The target is an Hpt domain-containing protein from Ramlibacter, possibly a single domain of it.

Target sequence: MTQLPPVVPGLDIERGLRQCGGRTPLYQALLRLYLQHSGGFGAELRGALARGDRAAAARMAHTLKGSSAQVGATRIEQLAAELESALRGQARVDDTLAQLAQLEPALSALLAALAPHLAPD

Starting nanobody, numbered sequentially along the chain: EVQLVESGGGLVQAGGSLRLSCAASGSSSISGPARWYRQAPGKQRELVASIFDFGGTAYVDSVKGRFTISRDNAENTLYLQMNSLKPEDTAVYYCWDWLSGSTRGDYWGQGTQVTVSS

Predicted starting complex, target first:
């Protein structure tokens, strides 16, 4: 039986569990999918920006925003929303890279805190 | 403004199948995380299934192996395929998308009734 830690910085566990009707195994399954899908975000987004593919970068930010919201990763959700808005607007590449530099450590810390508790089943 | 409209419910005998649909009205799309909920008479609304933007899915134990949540982005439609239906699946089924849920709180449509007879 795997248990989530009582506190994970940047994750609103109470909100995530409430949205799952209090069902811990379901919430853990959602968190596992989140971990699996989100770990490469920074490298992939930098790659899209390096090739000038701003539309792809915006879609990546949109996906991170939505998946973060679903699991209760509220800090990452907010940073991804700001990044998506900047990418769909007229922000300079340097400004979007600065936003990514704030997002990457926060995401990495969250995923690192989650990984020991979310062994594949 | 976004309104979600559920359809595809009906009366079916135990063991049967139904496919529920959920469409967004207006200019909005179901592009974010989405979910199906259900509410049986006299009970609280409960989560049934979730789908992420990237297609990952999760289900409550009581429907695993019987229900499948899916999405067709081209048609802007969320689906719930329900197989091997049981009388305890009788409920009004509601769809939910993240935009409407995160910005409007407890906004719910009329849902679609599923009745499973023994």
């Amino acid at each position: 039986m795997t248990q989530l830690p009582p506190v994970v910085p940047g994750l609103d566990i109470e909100r995530g569990l409430r949205q799952c009707g209090g069902r811990t195994p379901l919430y853990q399954a959602l968190l596992r999918l989140y971990l699996q899908h989100s770990g490469g975000f920074g490298a992939e987004l930098r790659g899209a920006l390096a090739r000038g593919d701003r539309a792809a970068a915006a879609r990546m930010a949109h996906t991170l925003k939505g998946s973060s919201a679903q699991v209760g990763a509220t800090r990452i959700e907010q940073l991804a929303a700001e990044l998506e808005s900047a990418l769909r607007g007229q922000a300079r590449v340097d400004d979007t890279l600065a936003q990514l530099a704030q997002l990457e450590p926060a995401l990495s810390a969250l995923l690192a805190a989650l990984a020991p508790h979310l062994a594949p089943d | 403004e976004v309104q979600l409209v559920e359809s595809g419910g009906g009366l079916v005998q135990a063991g049967g199948s139904l496919r529920l649909s959920c469409a967004a009205s207006g200019s909005s799309s179901i592009s974010g995380p989405a979910r199906w909920y259900r509410q049986a008479p006299g009970k609280q609304r409960e989560l049934v299934a979730s789908i992420f933007d990237f297609g990952g899915t999760a289900y409550v134990d009581s429907v695993k192996g019987r229900f499948t949540i899916s999405r067709d982005n081209a048609e802007n439609t969320l689906y719930l395929q329900m197989n091997s239906l049981k009388p305890e699946d009788t409920a009004v089924y509601y769809c939910w998308d993240w935009l409407s849920g995160s910005t409007r709180g407890d906004y719910w449509g009329q849902g679609t009734q599923v009745t499973v007879s023994s």

All structures, and every gain, loss or lack of change described here, are computed rather than measured.

The first step introduces D106E in the binder's CDR3, and the complex is predicted to be more stable. Neither aspartate nor the longer glutamate holds a steady target contact. The binder's Phe54 gains packing against the target's Thr63 and Ser67, so the effect may be indirect. This variant becomes the best design so far.

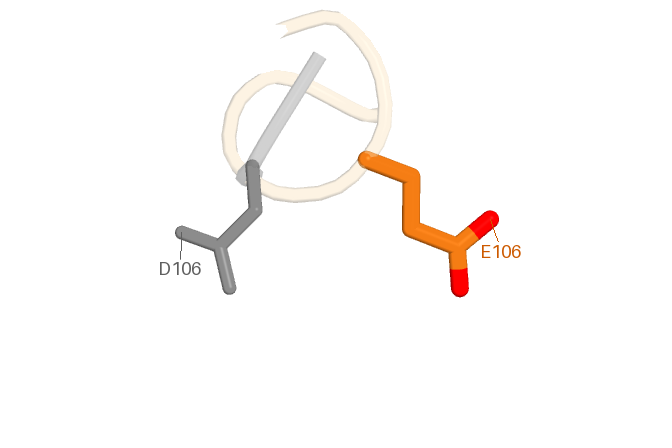
D106E, with no target residue close enough to draw; close-ups show the old side chain in gray, the new one in orange and target residues in blue. Only one of the repeated predictions is pictured each time, with dashes for its possible hydrogen bonds; only those that persist from model to model count as bonds in the text.

Next come G56L and A58V in CDR2, together predicted to harm binding. Gly56 grazes the target's Leu33, and Ala58 rests on its Leu30. The variant cannot be placed reliably and is dropped. Added bulk may crowd this surface, but either mutation could be responsible.

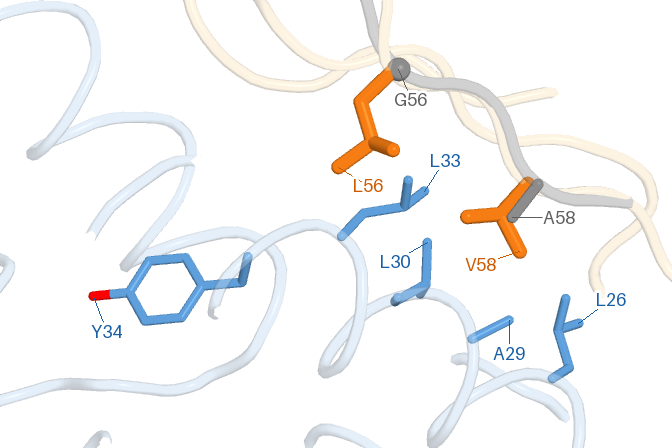
G56L and A58V, laid onto the earlier pose, near the target's Leu26, Ala29, Leu30 and Leu33.

Against the best design so far, the variant with P33S in CDR1 and D53Q in CDR2 ranks far lower in predicted binding. Pro33 packs against the target's Gly66 and Gln70, while Asp53 hydrogen-bonds to its Thr63. The variant has no dependable pose. A freer backbone or a longer polar side chain could each disturb the fit.

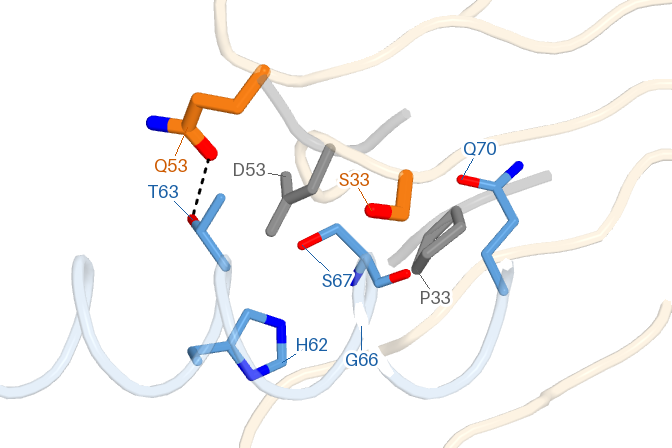
P33S and D53Q near the target's Thr63, Gly66 and Gln70.

If the binder acquires P33I alone, the complex is expected to be much less stable, and its arrangement becomes uncertain. Isoleucine is nonpolar like proline but, like serine, lacks the ring that restrains the backbone. Loop shape may therefore matter more here than hydrophobicity.

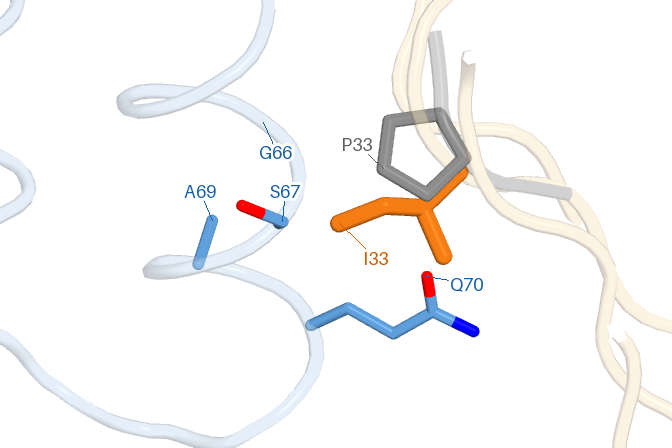
P33I, laid onto the earlier pose, near the target's Gly66 and Gln70.

F52P, in CDR2, is predicted to be very harmful to binding. Phe52 lies against the target's Leu30, Leu33, Ser67, Gln70 and Val71, a largely nonpolar patch suited to an aromatic ring. With proline, no convincing pose emerges, probably because it covers much less of that patch and may also bend the loop.

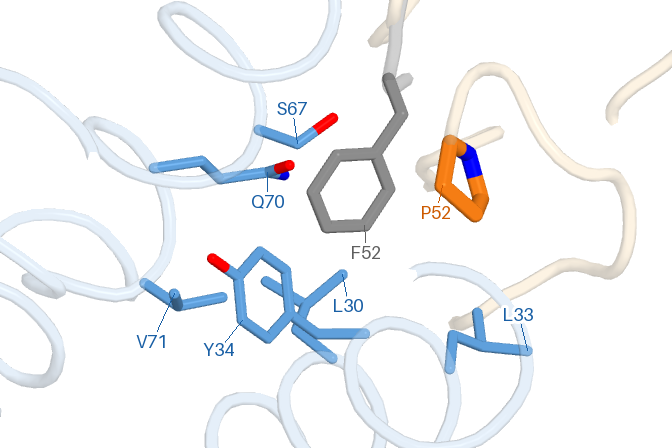
F52P among the target's Leu30, Leu33, Ser67, Gln70 and Val71.

Compared with the best design so far, the I51L variant ranks far lower in modelled binding. Ile51, in CDR2, only brushes the target's Gln70, so contacts do not explain why the docking becomes unreliable. Its exact shape may support the neighboring Phe52.

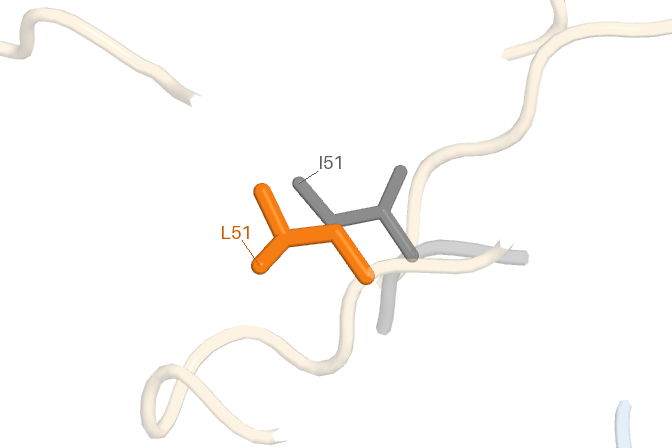
I51L, with no target residue close enough to draw.

With D53Y and G56T in CDR2, the complex is predicted to be much less stable and has no settled geometry. A bulky ring replaces the short aspartate that bonds to the target's Thr63, and a branched residue replaces the glycine beside its Leu33. Both positions may need to stay compact, although neither is tested alone.

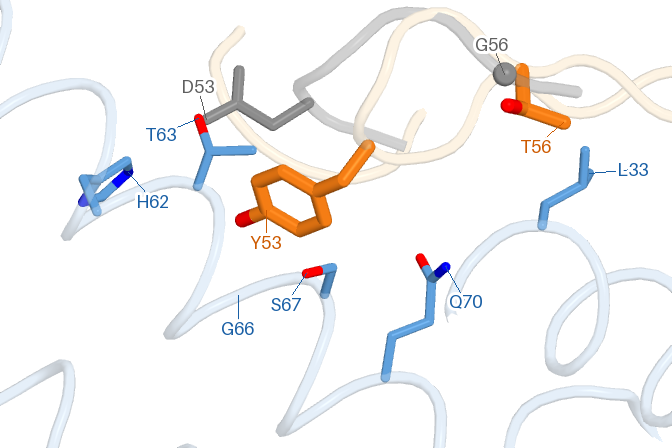
D53Y and G56T near the target's Leu33 and Thr63.

W96T and L99T, both in CDR3, are computed to be of little consequence for binding. Trp96 just reaches the target's Gln19, while Leu99 and the new threonines make no lasting contact. These large hydrophobic side chains apparently contribute little. The pair is not kept.

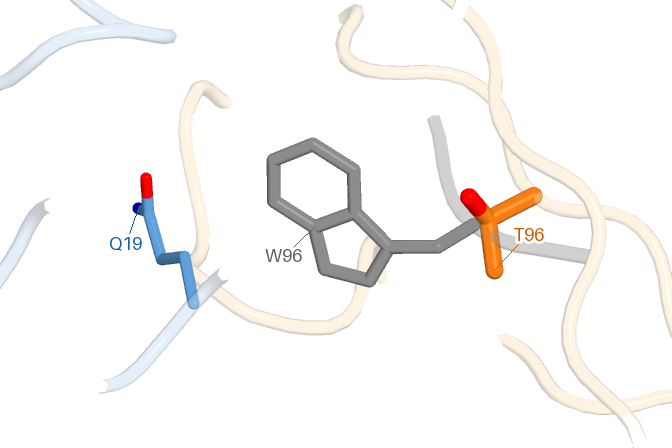
W96T beside the target's Gln19.

Benchmarked against the best design so far, the variant with S31T in CDR1 and G105S in CDR3 ranks higher for predicted binding. Thr31, like serine, skims the target's His62, and position 105 stays out of steady contact. The backbone of the binder's Ile51 gains a hydrogen bond to the target's Gln70, while Pro33 loses its packing on the target's Gly66 and Gln70. This suggests a small resettling that cannot be assigned to either mutation. Both are carried forward.

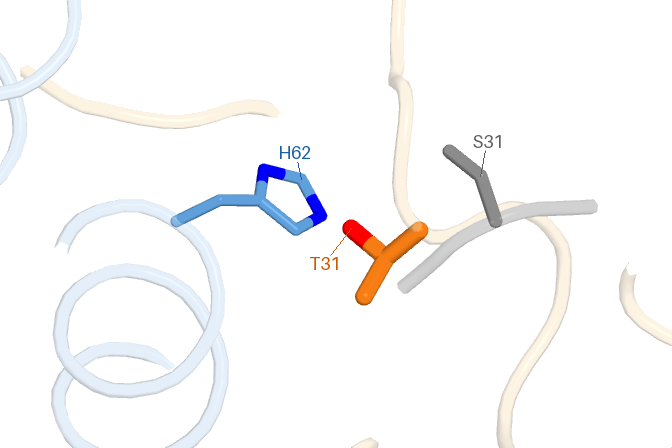
S31T beside the target's His62.

Should the binder acquire S100H in CDR3, the complex is expected to be much less stable. Ser100 makes only glancing contact with the target's Glu77, and the histidine variant cannot be positioned with confidence. The ring may be too large, but so light a contact offers little explanation.

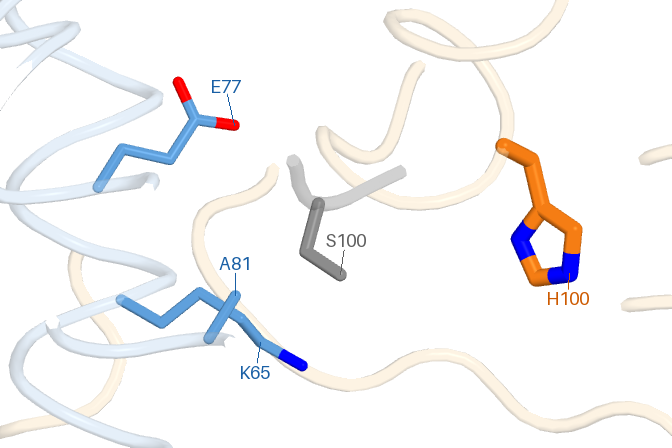
S100H, laid onto the earlier pose, near the target's Lys65, Glu77 and Ala81.

T31S in CDR1 and A58V in CDR2 are together predicted to benefit binding. The restored Ser31 now hydrogen-bonds to the target's His62. Where alanine reaches only the target's Leu30, Val58 also meets Leu26 and Ala29, a plausible gain from covering more nonpolar helix surface. The two share the credit, and this becomes the best design so far. Valine's fit here also points to G56L as the likelier problem in the earlier pairing.

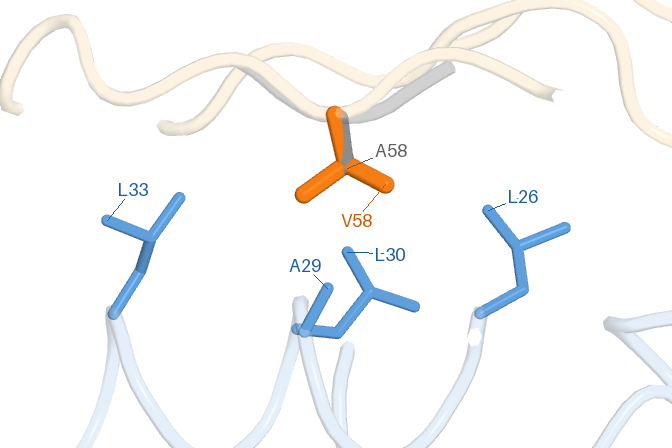
A58V near the target's Leu26, Ala29, Leu30 and Leu33.

Set against this new best, the W98Q variant ranks far lower in computed binding. Trp98, in CDR3, lies across the target's Lys65, Gly66 and Ala69, where small residues leave room for a flat ring against the helix. Flexible, polar glutamine probably cannot replace that broad surface, and no clear pose remains.

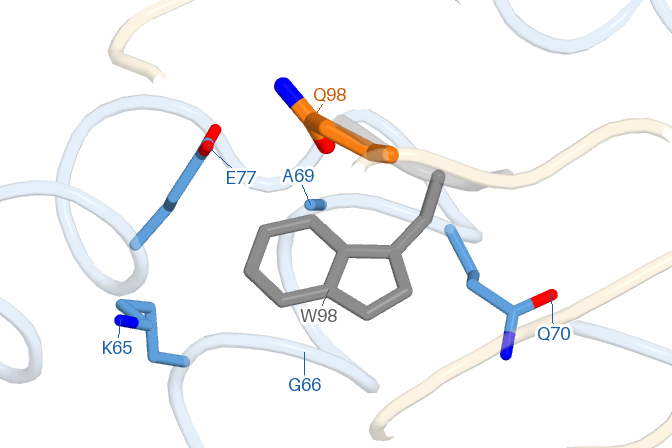
W98Q, laid onto the earlier pose, near the target's Lys65, Gly66 and Ala69.

Given R35N in CDR1 and G101A in CDR3, the complex is predicted to be much less stable. Arg35 hydrogen-bonds to the backbone of the target's Gln70. Asn35 still bonds to that residue, but the backbone link is gone, and position 101 has no steady contact either way. Elsewhere, the binder's Asp53 gains a bond to the target's Thr63, and Leu99 packs on the target's His62. However, the binder's Ile30 leaves that histidine, Phe54 leaves that threonine, and Tyr37 loses its bond to the backbone of the target's Gln19. Arginine's reach may hold the interface in register, although G101A could also contribute.

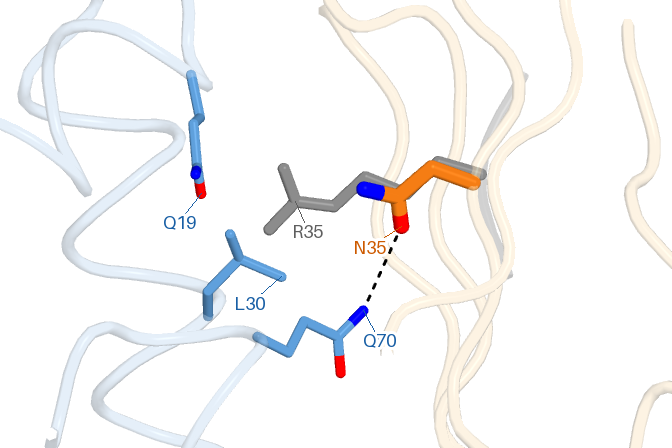
R35N near the target's Gln19, Leu30 and Gln70.

F54E, in CDR2, is predicted to harm binding severely. Phe54 nestles against the target's Leu33, His37, Thr63 and Ser67, whereas the glutamate variant finds no reliable placement. Losing the ring probably removes important packing, and burying a charge in its place would be costly.

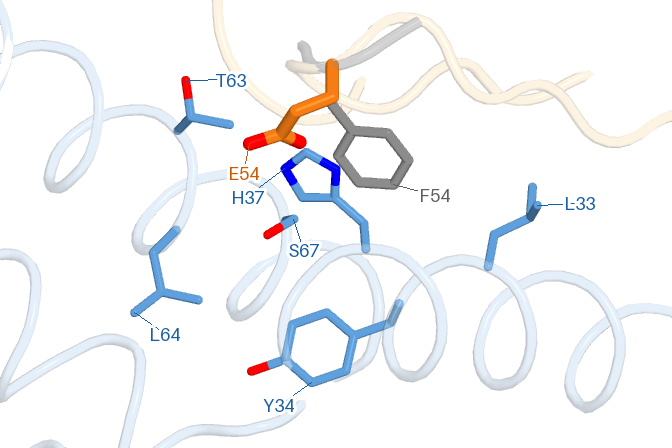
F54E, laid onto the earlier pose, near the target's Leu33, His37, Thr63 and Ser67.

Relative to the best design so far, the variant with I51V and F52L ranks far lower in predicted binding, and its pose is uncertain. Ile51 bonds to the target's Gln70 through its backbone, which valine could in principle also do, while leucine offers less surface than Phe52. The causes are entangled, but the result agrees with the sensitivity each position shows alone.

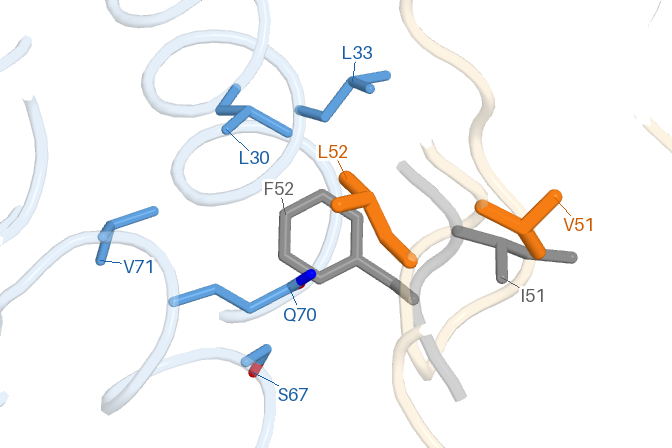
I51V and F52L near the target's Leu30, Leu33, Ser67, Gln70 and Val71.

If the binder takes on I51N and F54N, the complex is expected to be much less stable, without a well-defined arrangement. Polar amides replace both the isoleucine whose backbone meets the target's Gln70 and the ring beside its Leu33 and His37. Asparagine is uncharged, which fits the idea that position 54 needs its ring, though I51N might account for the loss by itself.

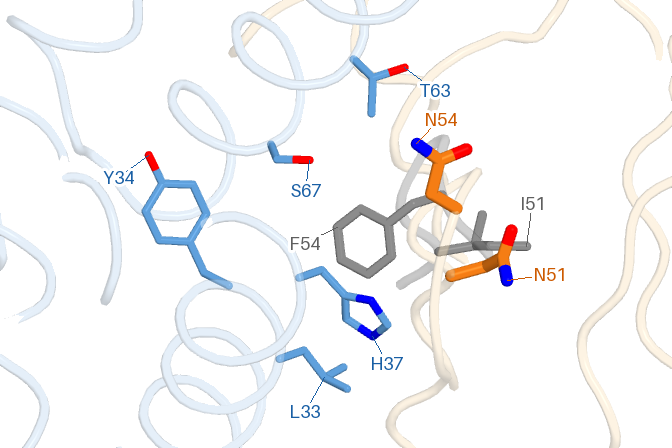
I51N and F54N near the target's Leu33, His37, Thr63 and Ser67.

R35Y and G101F are together predicted to be very harmful to binding, leaving no trustworthy pose. Tyrosine, like asparagine, may be unable to reproduce arginine's bond to the backbone of the target's Gln70. Yet both variants also replace Gly101, which could matter for the shape of CDR3 despite lacking a steady contact.

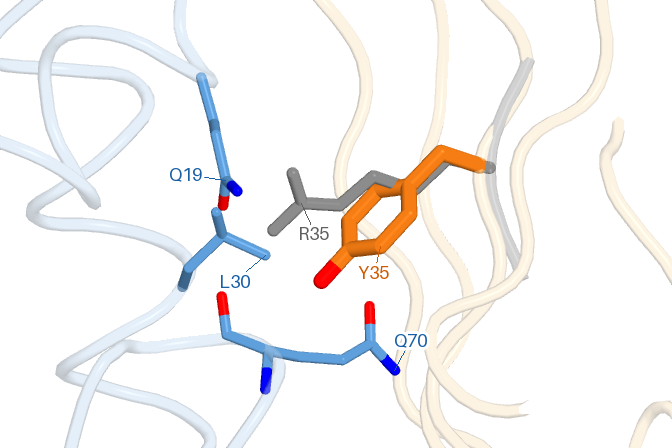
R35Y, laid onto the earlier pose, near the target's Gln19, Leu30 and Gln70.

The best design overall carries A58V, G105S and D106E, with position 31 back at serine. Its predicted binding is far better than that of the starting nanobody, and its interface is modelled with confidence.

Final sequence: EVQLVESGGGLVQAGGSLRLSCAASGSSSISGPARWYRQAPGKQRELVASIFDFGGTVYVDSVKGRFTISRDNAENTLYLQMNSLKPEDTAVYYCWDWLSGSTRSEYWGQGTQVTVSS

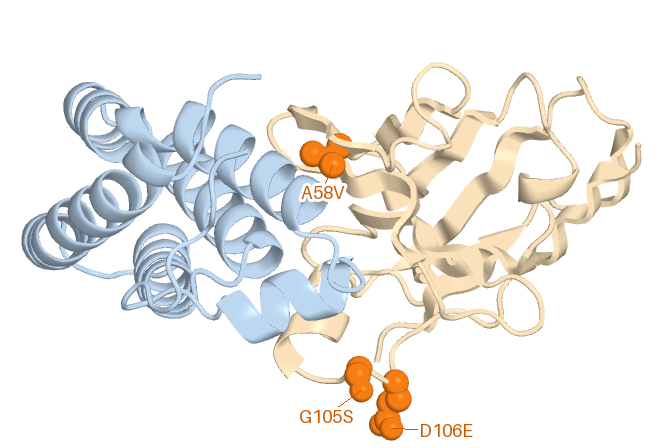
The final complex, with the target in pale blue, the binder in pale orange and side chains that differ from the start as orange spheres.

The predictions favor a binder that lays aromatic rings on this target's helices: Phe52 on the patch around the target's Leu30, Leu33 and Val71, Phe54 by its Leu33 and His37, and Trp98 over its Gly66 and Ala69. A modest hydrophobic residue such as Val58 extends the coverage toward the target's Leu26 and Ala29.

Polar contacts complete the modelled fit. The binder's Arg35, Ser50 and Ile51 backbone converge on the target's Gln70, and Ser31 bonds to its His62. From the binder's framework, Tyr37 bonds to the backbone of the target's Gln19, and Glu46 forms a salt bridge with its Arg23.

The predictions disfavor shrinking the binder's key rings or making them polar, replacing Pro33 or Ile51, and putting histidine at position 100. Added bulk at 53 and 56 and replacement of Arg35 or Gly101 also look risky, though only paired mutations support this. Small changes at 105 and 106, away from direct contact, accompany predicted gains and are worth exploring while the aromatic core stays intact.